A nanobody against a bacterial phosphoglycerate mutase

The surface this nanobody covered was a strand and a neighbouring helix, with their adjoining loops, on a bacterial 2,3-diphosphoglycerate-dependent phosphoglycerate mutase, an enzyme of glycolysis. Every structure and binding effect described here was computed, and none was measured.

Target: MQLVLNGWHKNVQIFTDSRIRERDYGDLTGLNKDALARIDPKDFELWHRSYDTPPPNGESIKNVEVRVLDFLNEIIPTWEKDDIIFISTHGNSIRPMRRYFEHLSIPEMCSFEHAPGKIYSYNI

Starting nanobody: DVQLQASGGGSVQAGGSLRLSCVASQNVSSFSAVGWYRQVPGSQRERVALILRENIIYAGSVEGRFTISRDNAKNSIYLQMNNLKPEDSAVYYCRAYRGDSYWGQGTQVTVSS

Co-folded model of the target and the binder:
Amino acid sequence: MQLVLNGWHKNVQIFTDSRIRERDYGDLTGLNKDALARIDPKDFELWHRSYDTPPPNGESIKNVEVRVLDFLNEIIPTWEKDDIIFISTHGNSIRPMRRYFEHLSIPEMCSFEHAPGKIYSYNI
Amino acid sequence: DVQLQASGGGSVQAGGSLRLSCVASQNVSSFSAVGWYRQVPGSQRERVALILRENIIYAGSVEGRFTISRDNAKNSIYLQMNNLKPEDSAVYYCRAYRGDSYWGQGTQVTVSS
């Protein structure tokens, strides 16, 4: 879970923040998601793409959004005009970030597929 | 509302040290971030140091020489400035963030060759 880079001064400063950590899958942690989808496709669909439904003892996408928005609302006011900020995080923490910056609807936030290596860039 | 009182500025020879202090009228732990900024006449204020939760940011020009800290018991934010250089001469401002941001009044730092 990472990281904010320095602005025009060229020094790189690296932060970590637990609010942008990977979605907690609870009891399903470490299991193969493709295998889970094949074994119980209805239950997998219910929590995997649903906004409000967590896996057992885990986080829903709504839970992730709450903590990611708390993070964004805290850090964005401290940004300066010439800062360059890189945020390296997990696919399910990217969902609420994209919703915040791109004004996605909840269905759009929950349904998009994250391409590996894709970088989302914004001017703010 | 939030009031910030900065002090500790003064004149010092190059290579010297100063410690700036900023006392908040409210609980310092309630701020999401606290920091120090500086301004040379004719320029924009630049961020010198910032505490954001457990993370500390320094401007590249001061890293290794300046140390920001806070003392929640004294509602105070500090900037220890060591190995001062003439280019560090500026008016220094403390700033605190809680939704909006709040500025202290400036304190002048003058470093002579």

Residues are numbered sequentially along each chain, without an antibody scheme. At the start, the binder's CDR2 lay across target Q13 and F15 on the strand and E74, I75 and T78 on the helix. CDR1 and CDR3 also touched the helix, while binder R47 and R95 formed salt bridges with target D83 and E80, respectively. Each round mutated the working design, the best one found up to that point.

Round 1 tried R53→W in CDR2. The arginine formed salt bridges with target D70 and E74, though it also lay against the like-charged R19. The mutation appeared unfavorable to predicted binding and was dropped. The variant had no reliable pose, but losing the salt bridges probably cost more than relieving the repulsion gained.

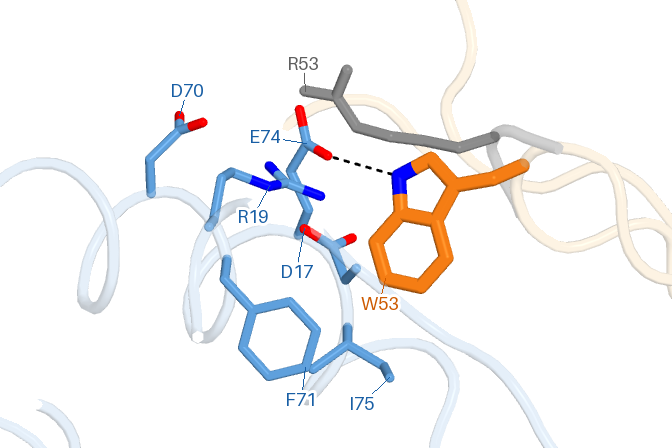
R53→W near target R19, D70 and E74, with the old side chain gray, the new one orange and target residues blue. Dashes in these pictures mark polar contacts in a single prediction; the text goes by what most predictions agree on, which may be fewer bonds.

Round 2 made L50→R/Y97→K. The CDR2 leucine rested on target T78, and the CDR3 tyrosine on P77 and T78. The pair's predicted affinity trailed that of the working design, and it was discarded. No convincing pose emerged. Charged groups may suit this uncharged end of the helix poorly, though the two effects could not be separated.

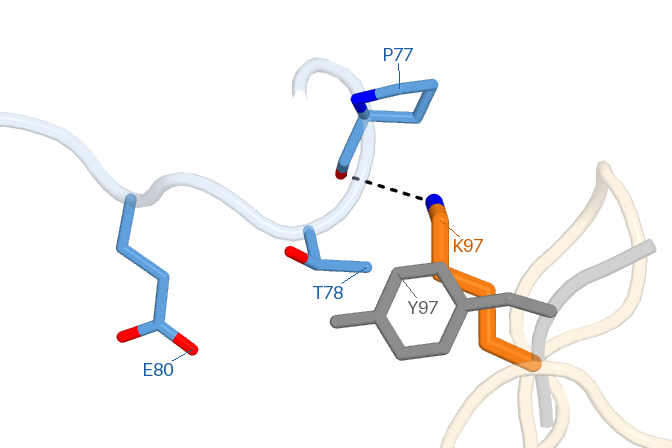
Y97→K beside target P77, T78 and E80.

Round 3 tested I57→V, shortening a CDR2 side chain that lay on target Q13 and F15. Modelled binding held steady, and isoleucine stayed. The pose was uncertain, so the contacts offered no explanation.

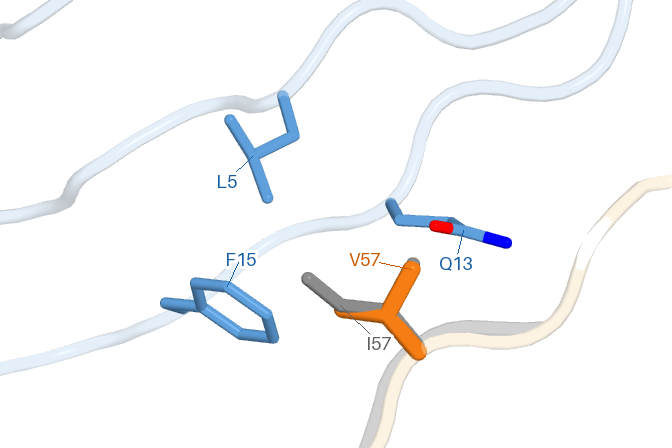
I57→V near target Q13 and F15.

Round 4 put I57→A at the same spot over target Q13 and F15. In predicted binding this was a large improvement, and it became the working design. Alanine kept both contacts and added target W8. Binder R47 and L50 also reached W8, and L50 met F15, although R53 lost its packing against E74. A branched side chain, whether isoleucine or valine, had probably kept the surfaces from closing around W8.

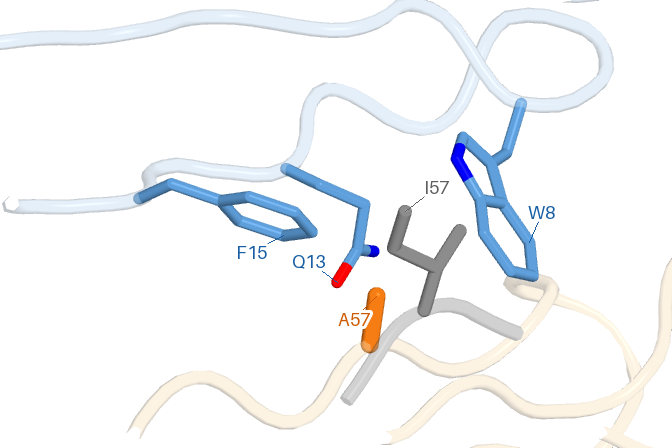
I57→A among target W8, Q13 and F15.

Round 5 introduced S32→R in CDR1, where serine sat against target E74. With this mutation the binder was expected to bind far worse, so serine remained. No pose could be trusted. Arginine might seem a natural partner for glutamate, but it may have been too bulky here, and binder R53 already paired with E74.

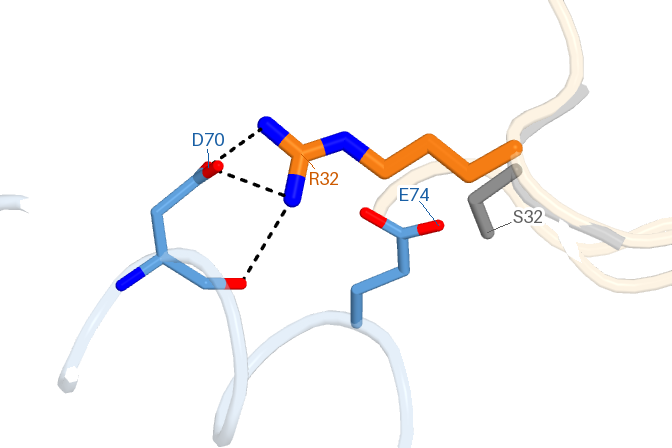
S32→R near target D70 and E74.

Round 6 combined V28→I/Y97→N. The CDR1 valine had no steady contact with the target, while the tyrosine covered P77 and T78. Predicted affinity fell sharply, and neither mutation was kept. The model gave no dependable pose. Loss of the ring was the likelier cause, but an effect on the shape of CDR1 could not be excluded.

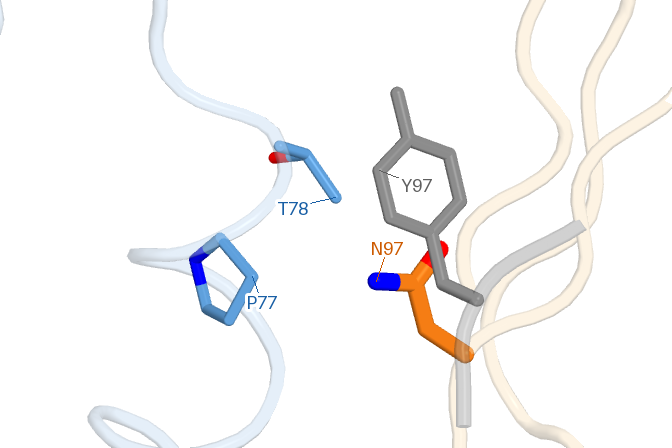
Y97→N beside target P77 and T78.

Round 7 tried L50→W, enlarging a residue that now touched target W8, F15 and T78. This seemed unfavorable to modelled binding and was set aside. Tryptophan kept the same partners, and binder A59 and R53 gained packing on W8 and E74, respectively. However, binder A57 lost W8, and Y58 lost a backbone hydrogen bond to target N11. The large ring probably disturbed the close fit along CDR2.

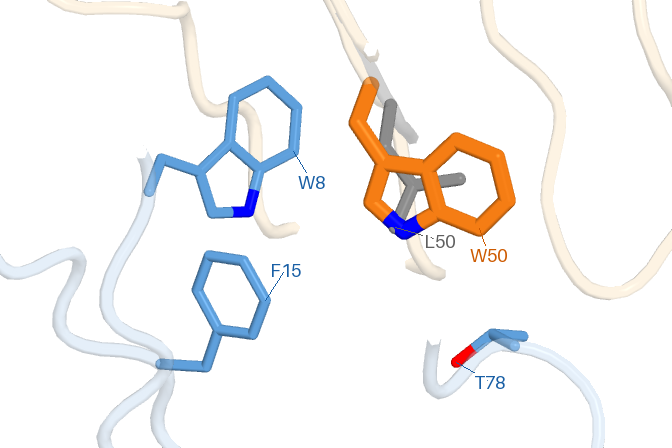
L50→W among target W8, F15 and T78.

Round 8 made N55→L/Y97→T. The CDR2 asparagine lay on target F15 and hydrogen-bonded to the backbone of T16, and the tyrosine still covered P77 and T78. Computed affinity fell far short of the working design's, which stood unchanged. The pose was unresolved. Leucine cannot make that side-chain hydrogen bond and threonine offers much less surface than a ring, so either could have been responsible.

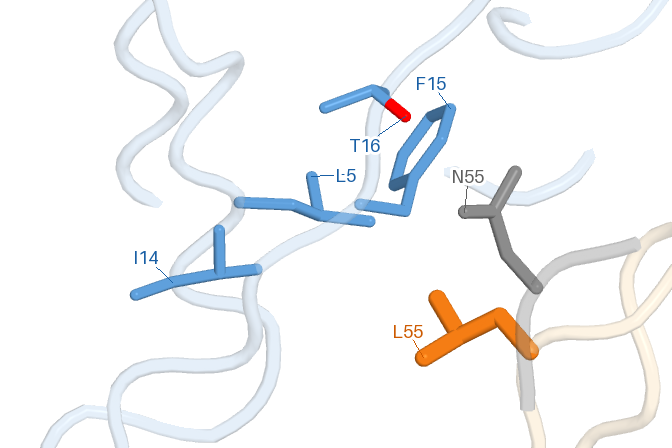
N55→L near target F15 and T16.

Round 9 tested Y97→F, removing only the hydroxyl from the ring over target P77 and T78. Predicted binding improved, and the mutation joined the working design. Phenylalanine kept both contacts, while binder Y37 lost its hydrogen bond to target E80 and L50 lost F15. The contacts did not explain the gain, though a wholly nonpolar ring may be easier to bury against proline.

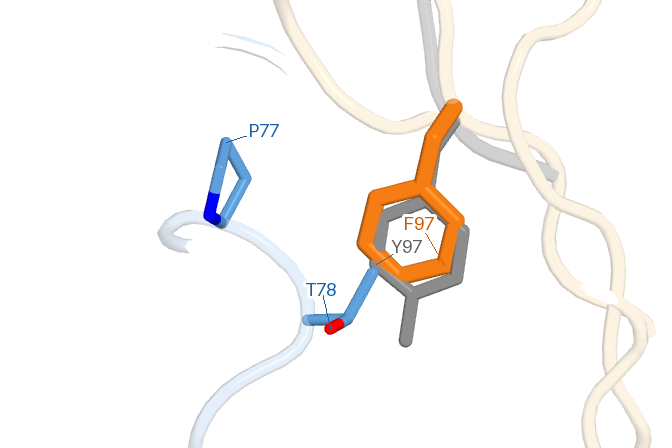
Y97→F over target P77 and T78.

Round 10 paired S32→W/R53→L. The serine touched target E74, and the arginine formed a salt bridge with it while lying near R19. For predicted binding this was a long step backward, and both were rejected. There was no credible pose, but crowding at position 32 and loss of charge at 53 would each fit the earlier single mutations.

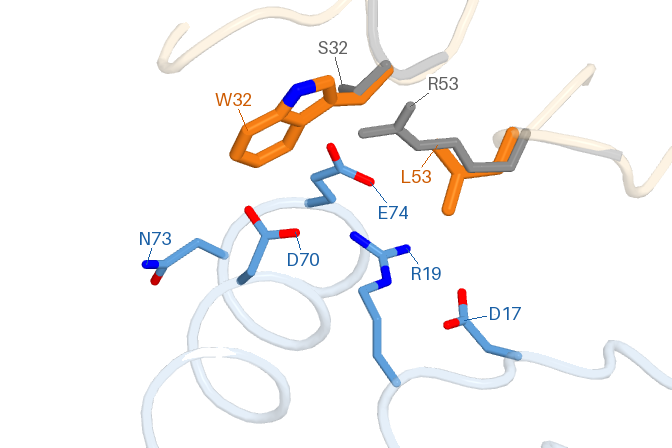
S32→W/R53→L, overlaid on the earlier design's pose, near target R19, D70 and E74.

Round 11 made L52→F/Y58→N in CDR2. The leucine by then touched target F15 and I75, and the tyrosine's backbone hydrogen-bonded to Q13. With both mutations the binder was expected to bind better, and both were carried forward. F52 kept the leucine's partners and added target F71 and E74. The backbone of N58 bonded to N11 as well as Q13, and binder G60 gained a backbone-to-backbone hydrogen bond with W8. Fuller packing between strand and helix or better backbone alignment could account for the gain, and neither mutation was tested alone.

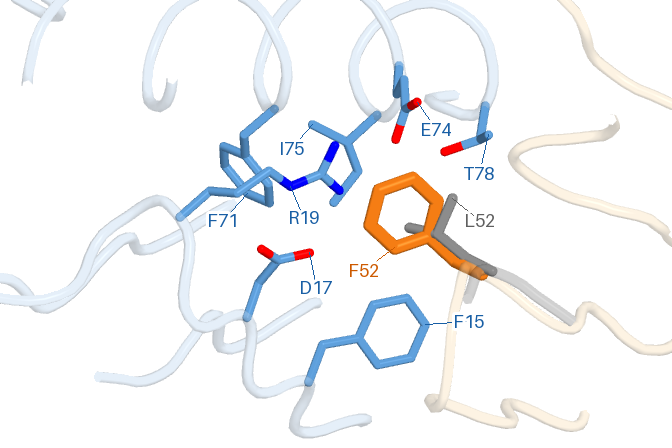
L52→F among target F15, F71, E74 and I75.

Round 12 tried L50→N/A59→V. The leucine lay against target W8 and T78, while the CDR2 alanine only grazed W8, H9 and N11. Computed affinity worsened greatly, and the pair was dropped. With no firm pose the cause stayed open: asparagine may have been too polar beside W8, or valine may have crowded the target loop.

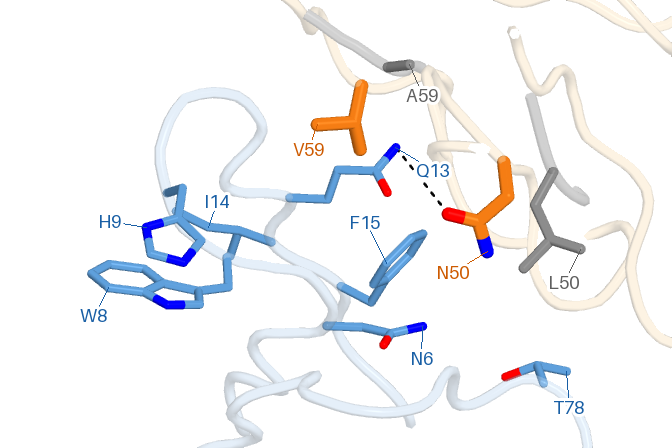
L50→N/A59→V near target W8, H9 and T78.

Round 13 tested I56→T at a CDR2 position that only brushed target Q13 and F15. It seemed inconsequential for predicted binding, and isoleucine was retained. Threonine made equally faint contact, suggesting that this side chain contributed little to the interface.

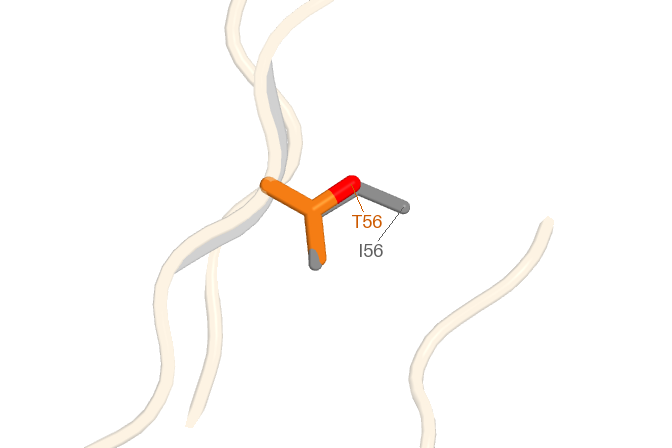
I56→T, with no target residue close enough to be drawn.

Round 14 made L50→M, at the leucine touching target W8 and T78. Modelled affinity roughly equalled that of the working design, which kept its leucine. Methionine held both contacts, and binder R47 gained a salt bridge to target E80 without evident benefit. A flexible nonpolar side chain of similar size apparently did the same job.

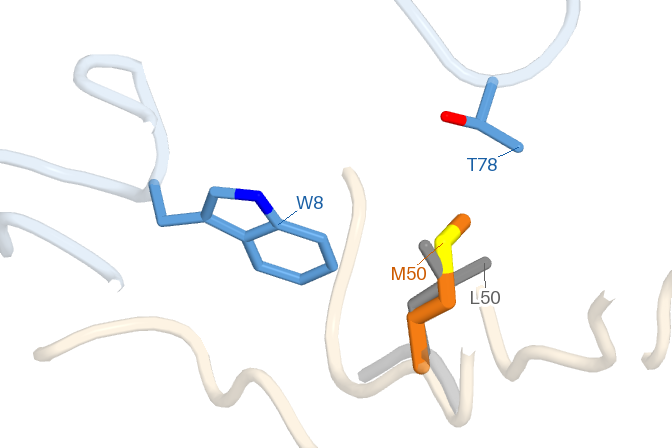
L50→M beside target W8 and T78.

Round 15 combined F52→N/F97→Y. F52 lay among target F15, F71, E74 and I75, and F97 on P77 and T78. Predicted binding deteriorated severely, so both phenylalanines stayed. The pose shifted, and N52 traded its packing for a hydrogen bond to target D17. Y97 kept its partners, binder Y37 regained E80 and L50 moved to Q13 and F15, but R47 and L50 both lost W8. New hydrogen bonds seemingly could not replace nonpolar packing, although undoing the round 9 mutation probably contributed too.

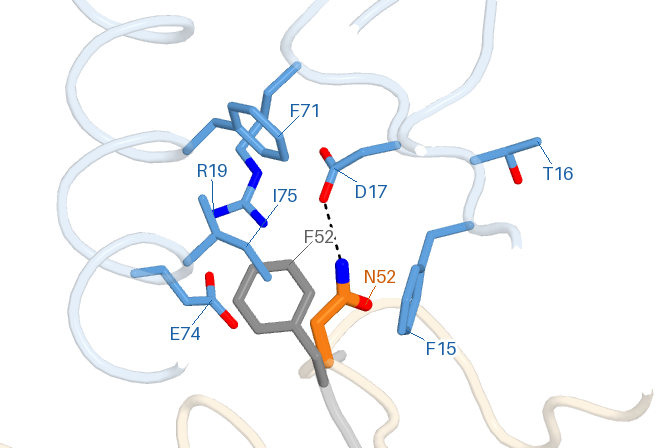
F52→N near target F15, D17, F71 and I75.

Round 16 tried L50→A/F97→T, shrinking the residues that covered target W8, P77 and T78. The computed result was a large step backward, and neither was adopted. No pose was well defined. Both mutations removed nonpolar surface around T78, a plausible cause, though their shares were unknown.

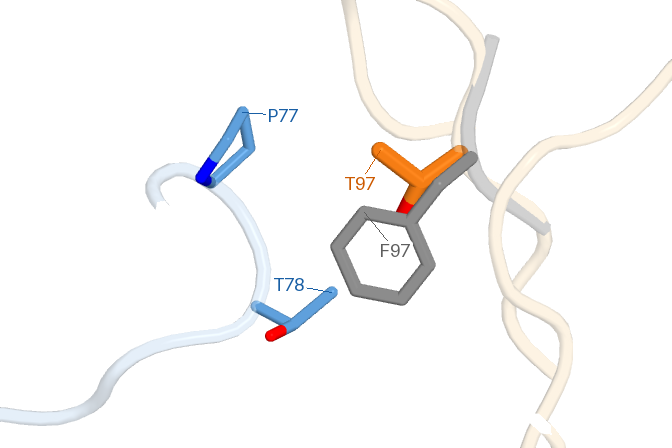
F97→T, overlaid on the earlier design's pose, beside target P77 and T78.

The best design was the one from round 11, carrying L52→F/I57→A/Y58→N/Y97→F. It was predicted to bind far better than the starting nanobody, with moderate confidence in its modelled interface.

Final nanobody: DVQLQASGGGSVQAGGSLRLSCVASQNVSSFSAVGWYRQVPGSQRERVALIFRENIANAGSVEGRFTISRDNAKNSIYLQMNNLKPEDSAVYYCRAFRGDSYWGQGTQVTVSS

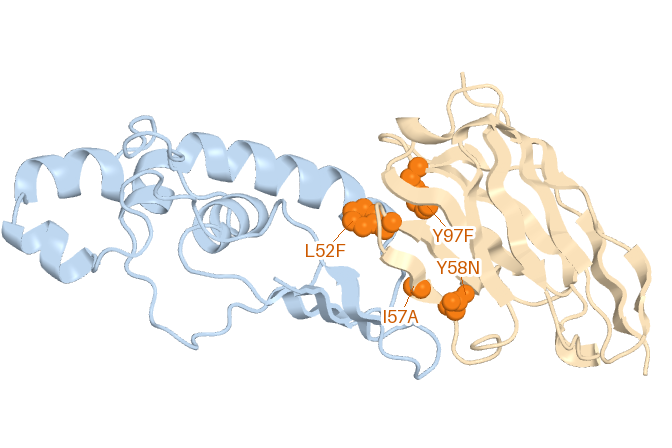
The final complex, with the target pale blue, the binder pale orange and side chains that differ from the start as orange spheres.

Taken together, the predictions favored a close, largely nonpolar fit to target W8, F15 and the helix face from F71 to T78. They preferred alanine at binder position 57, leucine or methionine at 50 against W8 and T78, and phenylalanine at 97 over P77 and T78. Phenylalanine at 52, between strand and helix, was favored together with asparagine at 58. Around this core, the favored design kept a small S32 and a positive R53 at target E74, paired R47 with D83, and hydrogen-bonded through N55 and the backbone of 58 and 60 to the target's strand and loop. The predictions argued against branched residues at 57, tryptophan at 50 or 53, and a long side chain at 32. Small or polar replacements at 50, 52 and 97 also looked best avoided, although that evidence came from paired mutations.